# Designing a Minibinder for a Klebsiella DUF3304 Domain-Containing Protein

The target is a DUF3304 domain-containing protein from Klebsiella.

Target sequence: DGMSGADLNLYNHGPDAIVSVQANGYGGPGANSSGGGGGFCCVMVPDVWRPGLTAKITWTSDPNAWIDPKHIPDDHASHYQRHGPITVPIERWEKGQGCGFDVHIFPCDKVRIVRSCIPPGQPGYPVPQSPPDWKQRAQKILIK

Starting binder sequence: SDDDNWIYFFSMDDDVSDEMKELFKKRLSEMTEKEVREIQKLFQKVMSNKELRKEFRKLFRKSKSPEALFKLLKKLLAKQ

Predicted starting complex, target first:
Amino acid sequence: DGMSGADLNLYNHGPDAIVSVQANGYGGPGANSSGGGGGFCCVMVPDVWRPGLTAKITWTSDPNAWIDPKHIPDDHASHYQRHGPITVPIERWEKGQGCGFDVHIFPCDKVRIVRSCIPPGQPGYPVPQSPPDWKQRAQKILIK
Amino acid sequence: SDDDNWIYFFSMDDDVSDEMKELFKKRLSEMTEKEVREIQKLFQKVMSNKELRKEFRKLFRKSKSPEALFKLLKKLLAKQ
């Protein structure tokens, strides 16, 4: 069987912003806390799931991203935190659901990679949506 | 493994049109896994060289097809 093309999407389930993500050393998008969905072109993945499909994930977080965006210090990059590498299995997807390449990052350096033609937040998507109060709480504390 | 075993990334610039990105993905999906791996290796060699990357980006913007891009990768590497 062949390969199919996908965008790499990042979904951030933690309190810190993610400045960048890399899969197998290749760069992908960033995401604010409880955010994501910006696609990065492109990754070619087998059409049919196989045991042993993995990707090595690294990412950089910014714990100060919730500070007033108008007053970001010139040296803010010195506070970035590096995470990984973590070898993450690409979870089994149903035949015909090989859309996307969704990297989900959770607190405590936990990472899931799923593929789905169902968008996040809809029934049947493999990863539960972030609790809304977590995102609202984090923004409220840092901004106000 | 160091071959990264069955997934292959192609980092494309933001100024590449969505239409070209879709054509690129479609054309690669018509290839065997071995052919995709070989194209990705060529792509990576070009993108890891600052001067080849700049030349590739200029010519890529003018390209109308994925086949032209694959030929360009091979041409640029042959000049090394």
């Amino acid at each position: 069987d062949g390969m199919s093309g996908a965008d790499l999407n990042l979904y951030n389930h933690g309190p810190d912003a993610i400045v960048s993500v890399q899969a197998n050393g290749y760069g992908g998008p960033g995401a604010n806390s409880s955010g994501g969905g910006g696609g990065f072109c492109c990754v070619m993945v087998p059409d049919v799931w196989r045991p042993g499909l993995t990707a090595k994930i690294t990412w950089t977080s910014d714990p100060n991203a919730w500070i007033d965006p108008k007053h970001i210090p010139d040296d803010h990059a010195s506070h970035y935190q590096r995470h990984g590498p973590i070898t993450v299995p690409i979870e089994r997807w149903e035949k015909g659901q090989g859309c996307g390449f969704d990297v989900h990052i959770f607190p405590c350096d936990k990472v899931r990679i799923v593929r789905s033609c169902i968008p996040p937040g809809q029934p049947g998507y493999p990863v539960p949506q972030s609790p809304p109060d977590w995102k609202q709480r984090a923004q409220k504390i840092l901004i106000k | 493994s160091d071959d990264d075993n069955w997934i292959y990334f192609f980092s494309m610039d933001d100024d590449v049109s969505d239409e070209m990105k879709e054509l690129f993905k479609k054309r690669l999906s018509e290839m065997t896994e071995k052919e995709v791996r070989e194209i990705q290796k060529l792509f990576q060699k070009v993108m890891s060289n600052k001067e080849l990357r700049k030349e590739f980006r200029k010519l890529f913007r003018k390209s109308k097809s994925p086949e032209a891009l694959f030929k360009l990768l091979k041409k640029l590497l042959a000049k090394q």

All structures and binding effects here are computed predictions, not laboratory measurements.

## 1. Y8->F

In the Y8->F mutant, predicted recognition of the target is poorer. The starting design remains the incumbent, meaning the best design so far.

Y8, on the binder's strand, packs against target M3 and makes a backbone hydrogen bond with target M44. F8 loses both and only grazes target C42 and V43, while binder W6 and F10 also lose some packing. A backbone bond needs no side-chain hydroxyl, so this suggests a shifted pose, though the cause is unclear.

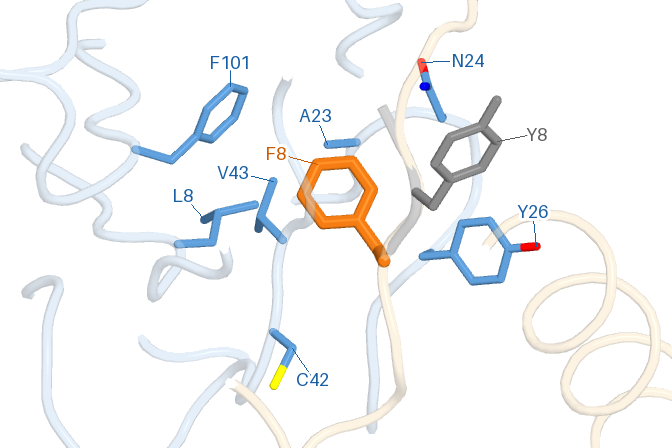
Y8->F with target C42, V43 and Y26, the old binder laid onto the new pose (old side chain gray, new one orange, target residues blue). Here and below, any dashes link polar atoms that lie close in one sampled model; the description keeps to bonds found in a majority of the models.

## 2. F9->Y and S11->V

Following F9->Y and S11->V, the binder is predicted to bind far less tightly than the incumbent.

No reliable complex emerges. Binder F9 normally rests against a largely hydrophobic patch of target L8, A23, N24, Y26, V43 and F101, and binder S11 against target F40. Burying a hydroxyl in that patch could be costly, but either mutation may be responsible.

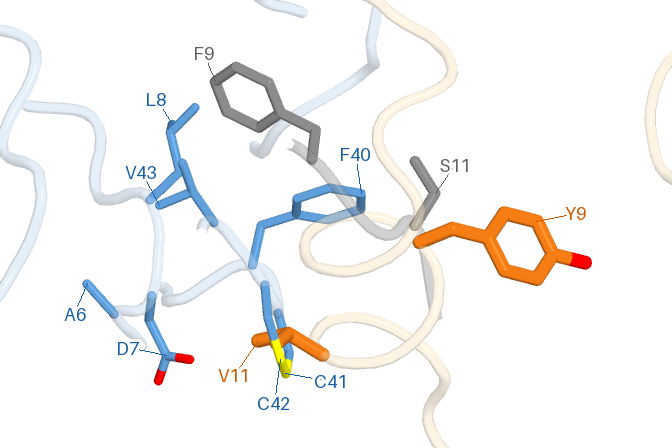
F9->Y and S11->V laid onto the earlier pose, with target L8, F40 and V43.

## 3. N5->F, Y8->F, K21->A and L28->I

The mutant carrying N5->F, Y8->F, K21->A and L28->I is expected to lose much of its affinity.

In the incumbent, N5 only brushes target L53 and T54, Y8 pairs with target M44, and the first helix rests K21 on target C41 and L28 on M44. The mutant has no dependable pose, so we cannot tell which change matters.

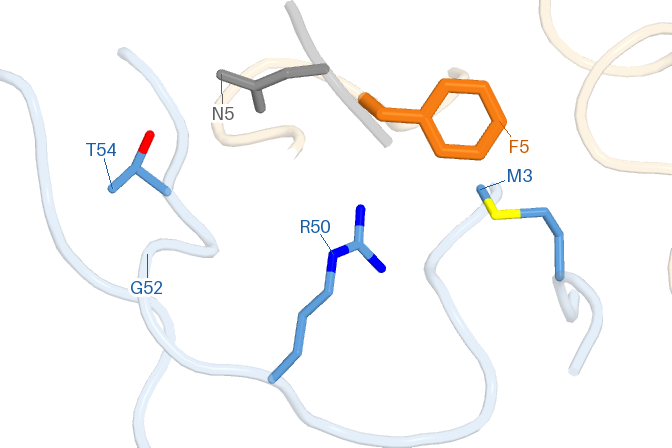
N5->F with target M3, R50, G52 and T54.

## 4. F9->Y and K21->R

Note that F9->Y with K21->R is expected to weaken the complex greatly.

Again the placement is uncertain. Arginine keeps the charge of binder K21, although its broader tip may fit differently against target C41. F9->Y is shared with mutant 2, which makes the added hydroxyl a suspect, but neither mutant isolates it.

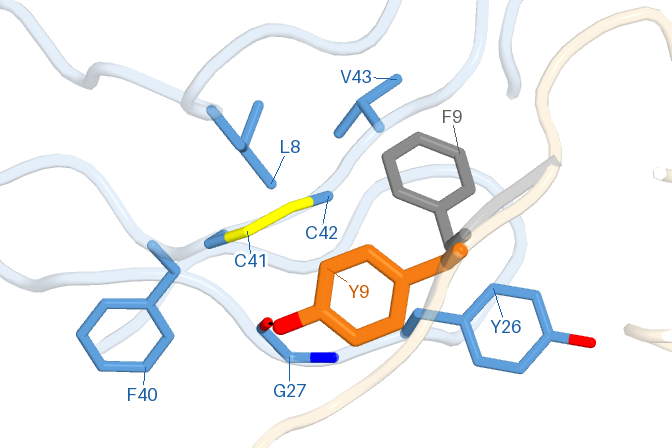
F9->Y with target L8, Y26, F40 and V43.

## 5. M12->L

Predicted affinity after M12->L improves, and this mutant becomes the incumbent.

In the loop after the binder's strand, both residues pack on target C41 and form a backbone hydrogen bond with it, so the contacts do not explain the gain. Leucine is less flexible than methionine and may cost less to immobilize.

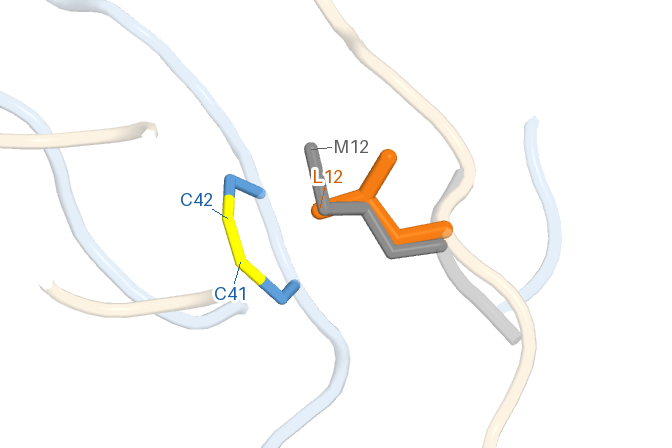
M12->L with target C41 and C42.

## 6. F9->V and S11->P

Built from the incumbent, the F9->V and S11->P mutant is the stronger predicted binder. Both mutations are carried forward.

V9 keeps target A23, Y26 and V43, trading N24 and F101 for F40. P11 extends serine's contact with target F40 to Y26 and G27. Binder I7 now reaches target A55 and F101 in place of I90. Meanwhile, binder L12 stops packing on target C41, and binder Q40 loses its hydrogen bond to target Y26.

Valine suits strands, and proline stiffens loops and packs well against aromatic rings. Either could contribute.

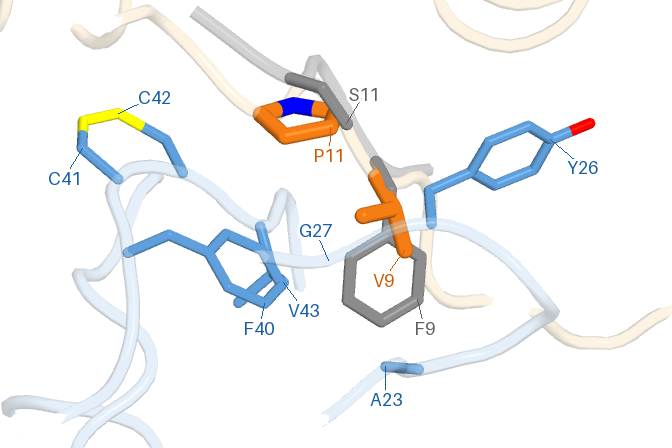
F9->V and S11->P with target A23, Y26, G27 and F40.

## 7. W6->K

In the W6->K mutant, predicted recognition is essentially intact, and the incumbent stays.

W6, in the binder's N-terminal loop, lies against target R50, G52 and L53. Lysine makes only glancing contacts in this region. The large ring therefore seems dispensable, despite its packing.

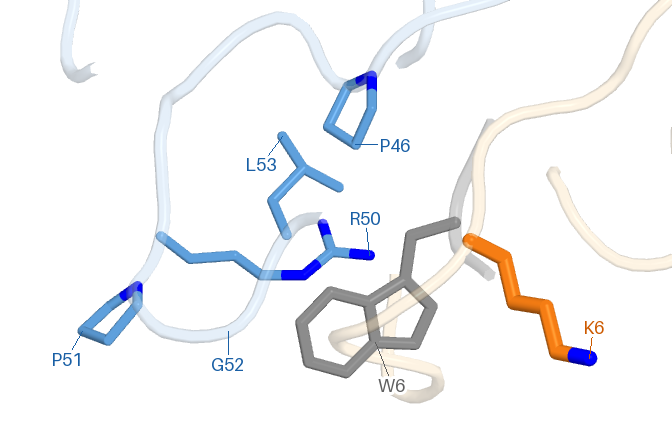
W6->K with target P46, R50, G52 and L53.

## 8. W6->K, I7->V, S29->A and Q40->E

Following W6->K, I7->V, S29->A and Q40->E, the binder is predicted to bind more tightly. All four enter the incumbent.

V7 keeps target V45 and F101, exchanges A55 for V43, and hydrogen-bonds through its backbone to target N24. Binder N5 gains a hydrogen bond to target R50, while binder V9 leaves V43. K6 and A29 touch the target only lightly, and position 40 has no stable contact before or after. The N-terminal loop may be better seated, but no single mutation can take the credit.

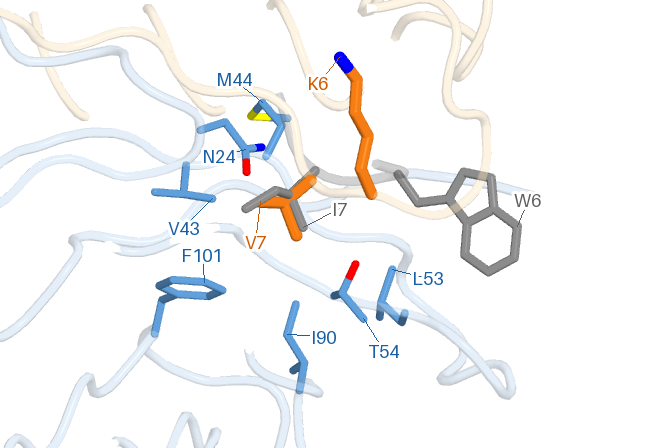
I7->V and W6->K with target N24, V43, L53 and F101.

## 9. N5->V, P11->E, D13->S and A29->E

The mutant with N5->V, P11->E, D13->S and A29->E is predicted to lose a great deal of affinity.

It has no trustworthy pose. Incumbent N5 hydrogen-bonds to target R50 and the backbones of P51 and T54, and valine has no polar side chain to offer. E11 puts a charge where proline meets target Y26 and F40. Both are plausible causes, though the changes at binder D13 and A29, which have little or no contact, cannot be excluded.

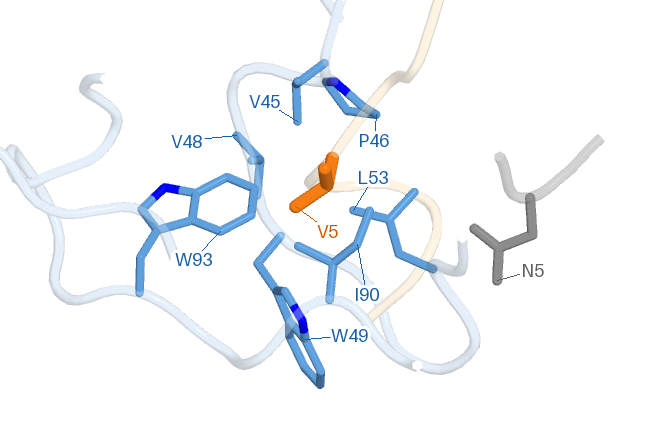
N5->V laid onto the earlier pose, with target V45, P46, W49 and L53.

## 10. Q44->N

Q44->N is expected to leave the complex about as stable as before, so the incumbent keeps Q44.

From the binder's second helix, both amides pack against target Y26. This contact apparently tolerates a shorter side chain.

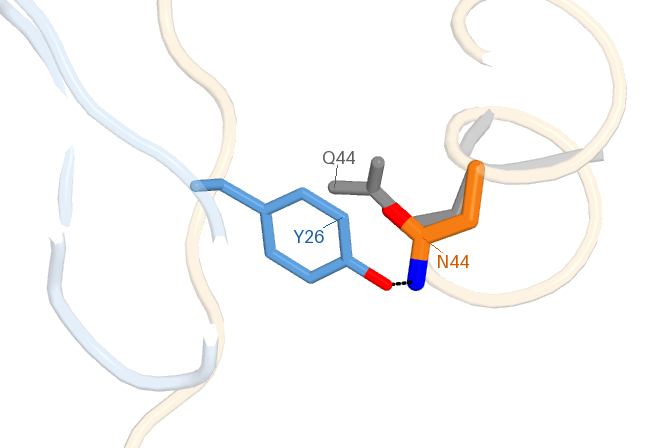
Q44->N with target Y26.

## 11. P11->F, L12->V, K25->Y and E33->N

Predicted affinity after P11->F, L12->V, K25->Y and E33->N is sharply reduced.

No convincing complex forms. The mutations remove the charges behind the salt bridges from binder K25 to target D7 and from binder E33 to target R50. They also alter the binder loop that meets target Y26, F40 and C41. Lost charge pairing and crowding may both contribute.

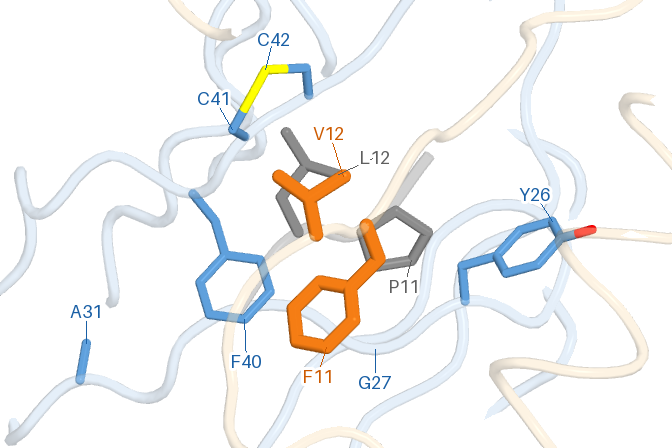
P11->F and L12->V with target Y26, G27, F40 and C41.

## 12. L12->D and E33->R

Made from the incumbent, the L12->D and E33->R mutant is by far the weaker predicted binder.

D12 touches target F40 but lacks leucine's backbone bond to C41. R33 packs on target P46 and sets a positive charge near R50, glutamate's former partner. Binder N5 loses its bond to R50, and binder P11 leaves target G27 and F40. Repulsion and disturbed strand pairing probably outweigh the new packing by binder V9 and M47.

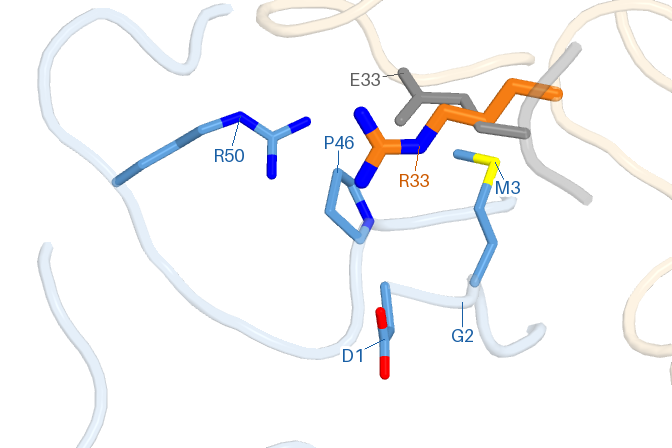
E33->R with target M3, P46 and R50.

## 13. A29->Y

In the A29->Y mutant, predicted recognition is much poorer.

A29, on the binder's first helix, just skims target M3, S4 and M44. Tyrosine finds no stable contact. Binder P11 loses target G27, while binder V36 gains target M3. These small changes hardly explain so large a drop, but the ring may be too bulky for a site that accepts serine and alanine.

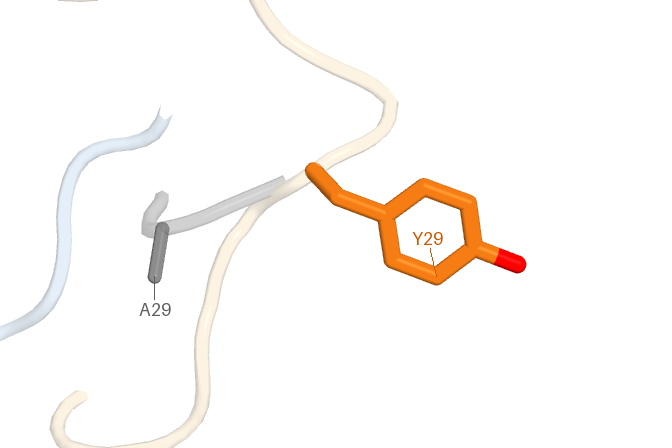
A29->Y, with the old binder laid onto the new pose and no target residue close enough to draw.

## 14. V7->I and D14->P

Following V7->I and D14->P, the binder should bind about as tightly as the incumbent, which is retained.

I7 preserves valine's contacts and adds target A55, and binder V9 regains target V43. Loop position 14 has no lasting contact either way. The hydrophobic site around position 7 seems to accept either branched residue.

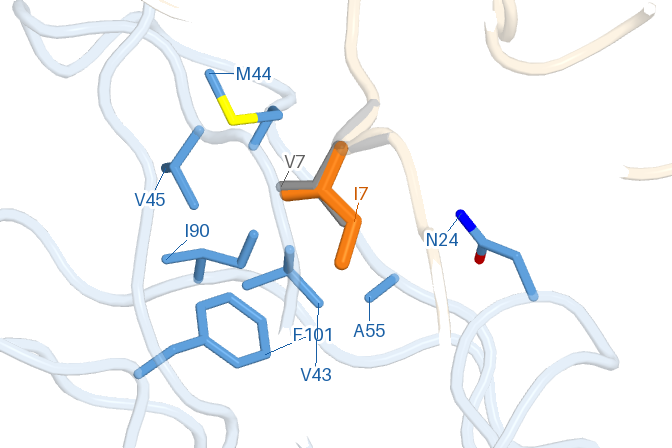
V7->I with target V43, V45, A55 and F101.

## 15. E33->P and V36->L

The E33->P and V36->L mutant is predicted to lose affinity.

P33 gives up the salt bridge to target R50 and the packing on M3. L36 lies on target M3, whereas valine lay on M44, and binder K25 loses target A6. The missing charge pair is a likely cause, though proline could also distort the second helix, and leucine's part is unresolved.

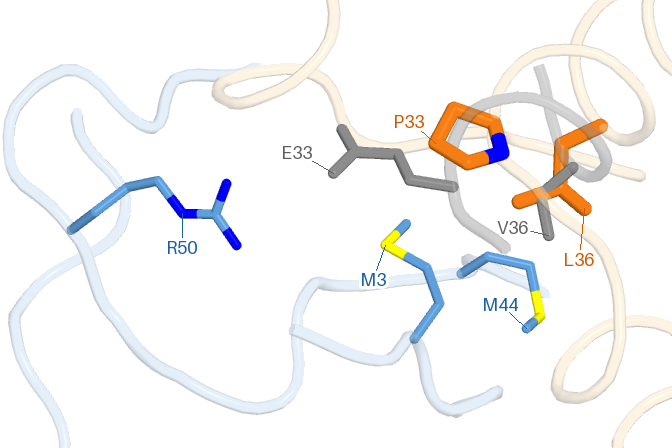
V36->L and E33->P with target M3, M44 and R50.

## 16. M20->E

M20->E is expected to strengthen the complex, and it joins the incumbent.

Neither residue at this position in the binder's first helix makes steady contact with the target. Any benefit is presumably indirect, perhaps through helix stability or overall charge.

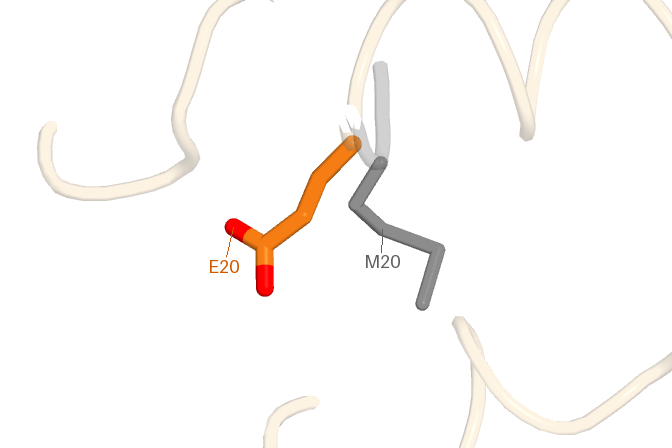
M20->E, with no target residue close enough to draw.

## 17. F10->E

Predicted affinity after F10->E falls steeply.

F10, on the binder's strand, makes a backbone hydrogen bond with target C42 and packs against target M44. With glutamate, no reliable pose remains. A carboxylate is poorly suited to covering methionine, and losing that packing probably unsettles the strand pairing.

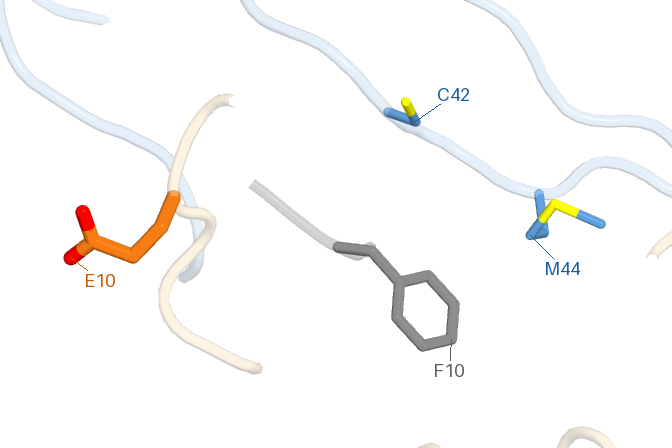
F10->E laid onto the earlier pose, with target C42 and M44.

## 18. Y8->F

Y8->F is now made in the current incumbent, and the result is predicted to be neither stronger nor weaker. Y8 stays.

F8 retains both the packing on target M3 and the backbone bond to M44, which it lost in mutant 1. The hydroxyl is apparently unnecessary here, perhaps because the intervening mutations hold the strand more securely. A mutation's effect can depend on its background.

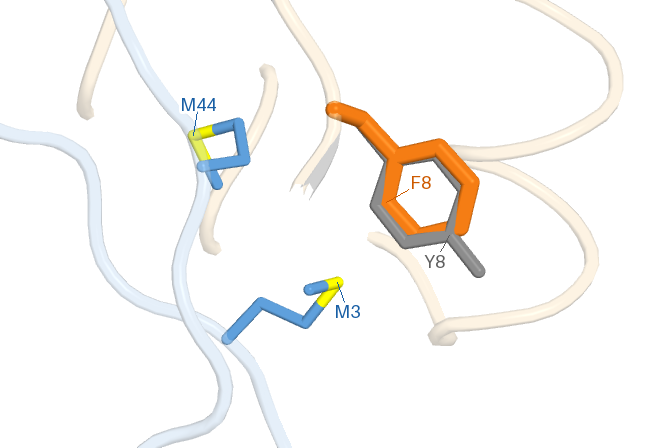
Y8->F with target M3 and M44.

## 19. V9->I and L28->A

In the V9->I and L28->A mutant, predicted recognition is poorer, and the incumbent stands.

I9 adds target N24 and V43 to valine's contacts, and A28 still touches target M44 while adding S4. Binder L12 and F24 gain packing on target C41 and C42, respectively, but binder K25 loses C41. More contacts need not mean a better fit: alanine may cover M44 less well, or isoleucine may crowd the strand.

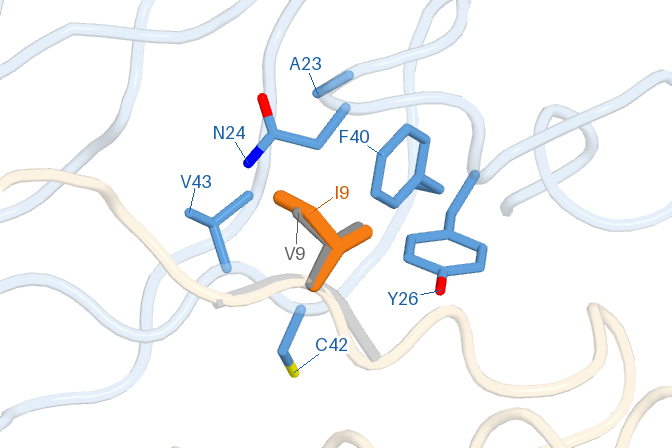
V9->I with target A23, N24, Y26, F40 and V43.

## What the target wants from a binder

The best design overall is mutant 16, predicted to bind far better than the start. It carries W6->K, I7->V, F9->V, S11->P, M12->L, M20->E, S29->A and Q40->E.

Final binder sequence: SDDDNKVYVFPLDDDVSDEEKELFKKRLAEMTEKEVREIEKLFQKVMSNKELRKEFRKLFRKSKSPEALFKLLKKLLAKQ

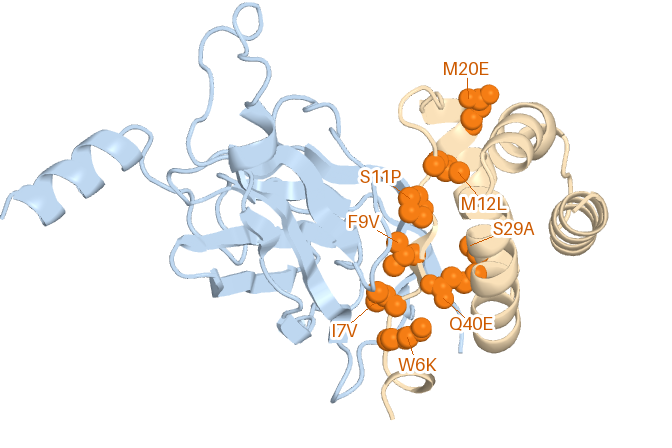
The final complex, with the target pale blue, the binder pale orange and the side chains that differ from the start as orange spheres.

The predictions favor a binder that pairs with the target's strand, through backbone bonds from binder Y8, F10 and L12 to target M44, C42 and C41. Along this stretch they favor mostly hydrophobic side chains: valine or isoleucine at 7 against target V45 and F101, aromatic rings at 8 and 10 against M3 and M44, valine at 9 with proline at 11 against Y26 and F40, and leucine at 12.

Around that core, the favored design pairs binder K25 with target D7 and binder E33 with target R50, and hydrogen-bonds binder N5 to the loop around R50. Binder K21 rests on target C41, while binder L28 and V36 cover target M44. Glutamate is preferred to methionine at binder position 20, and positions 6 and 44 tolerate the changes tried.

The predictions argue most directly against glutamate at binder position 10 and a bulky ring at 29. From combined mutations, and so with less certainty, they also discourage tyrosine at 9, acidic residues at 11 or 12, and removing or reversing the charges at 25 and 33.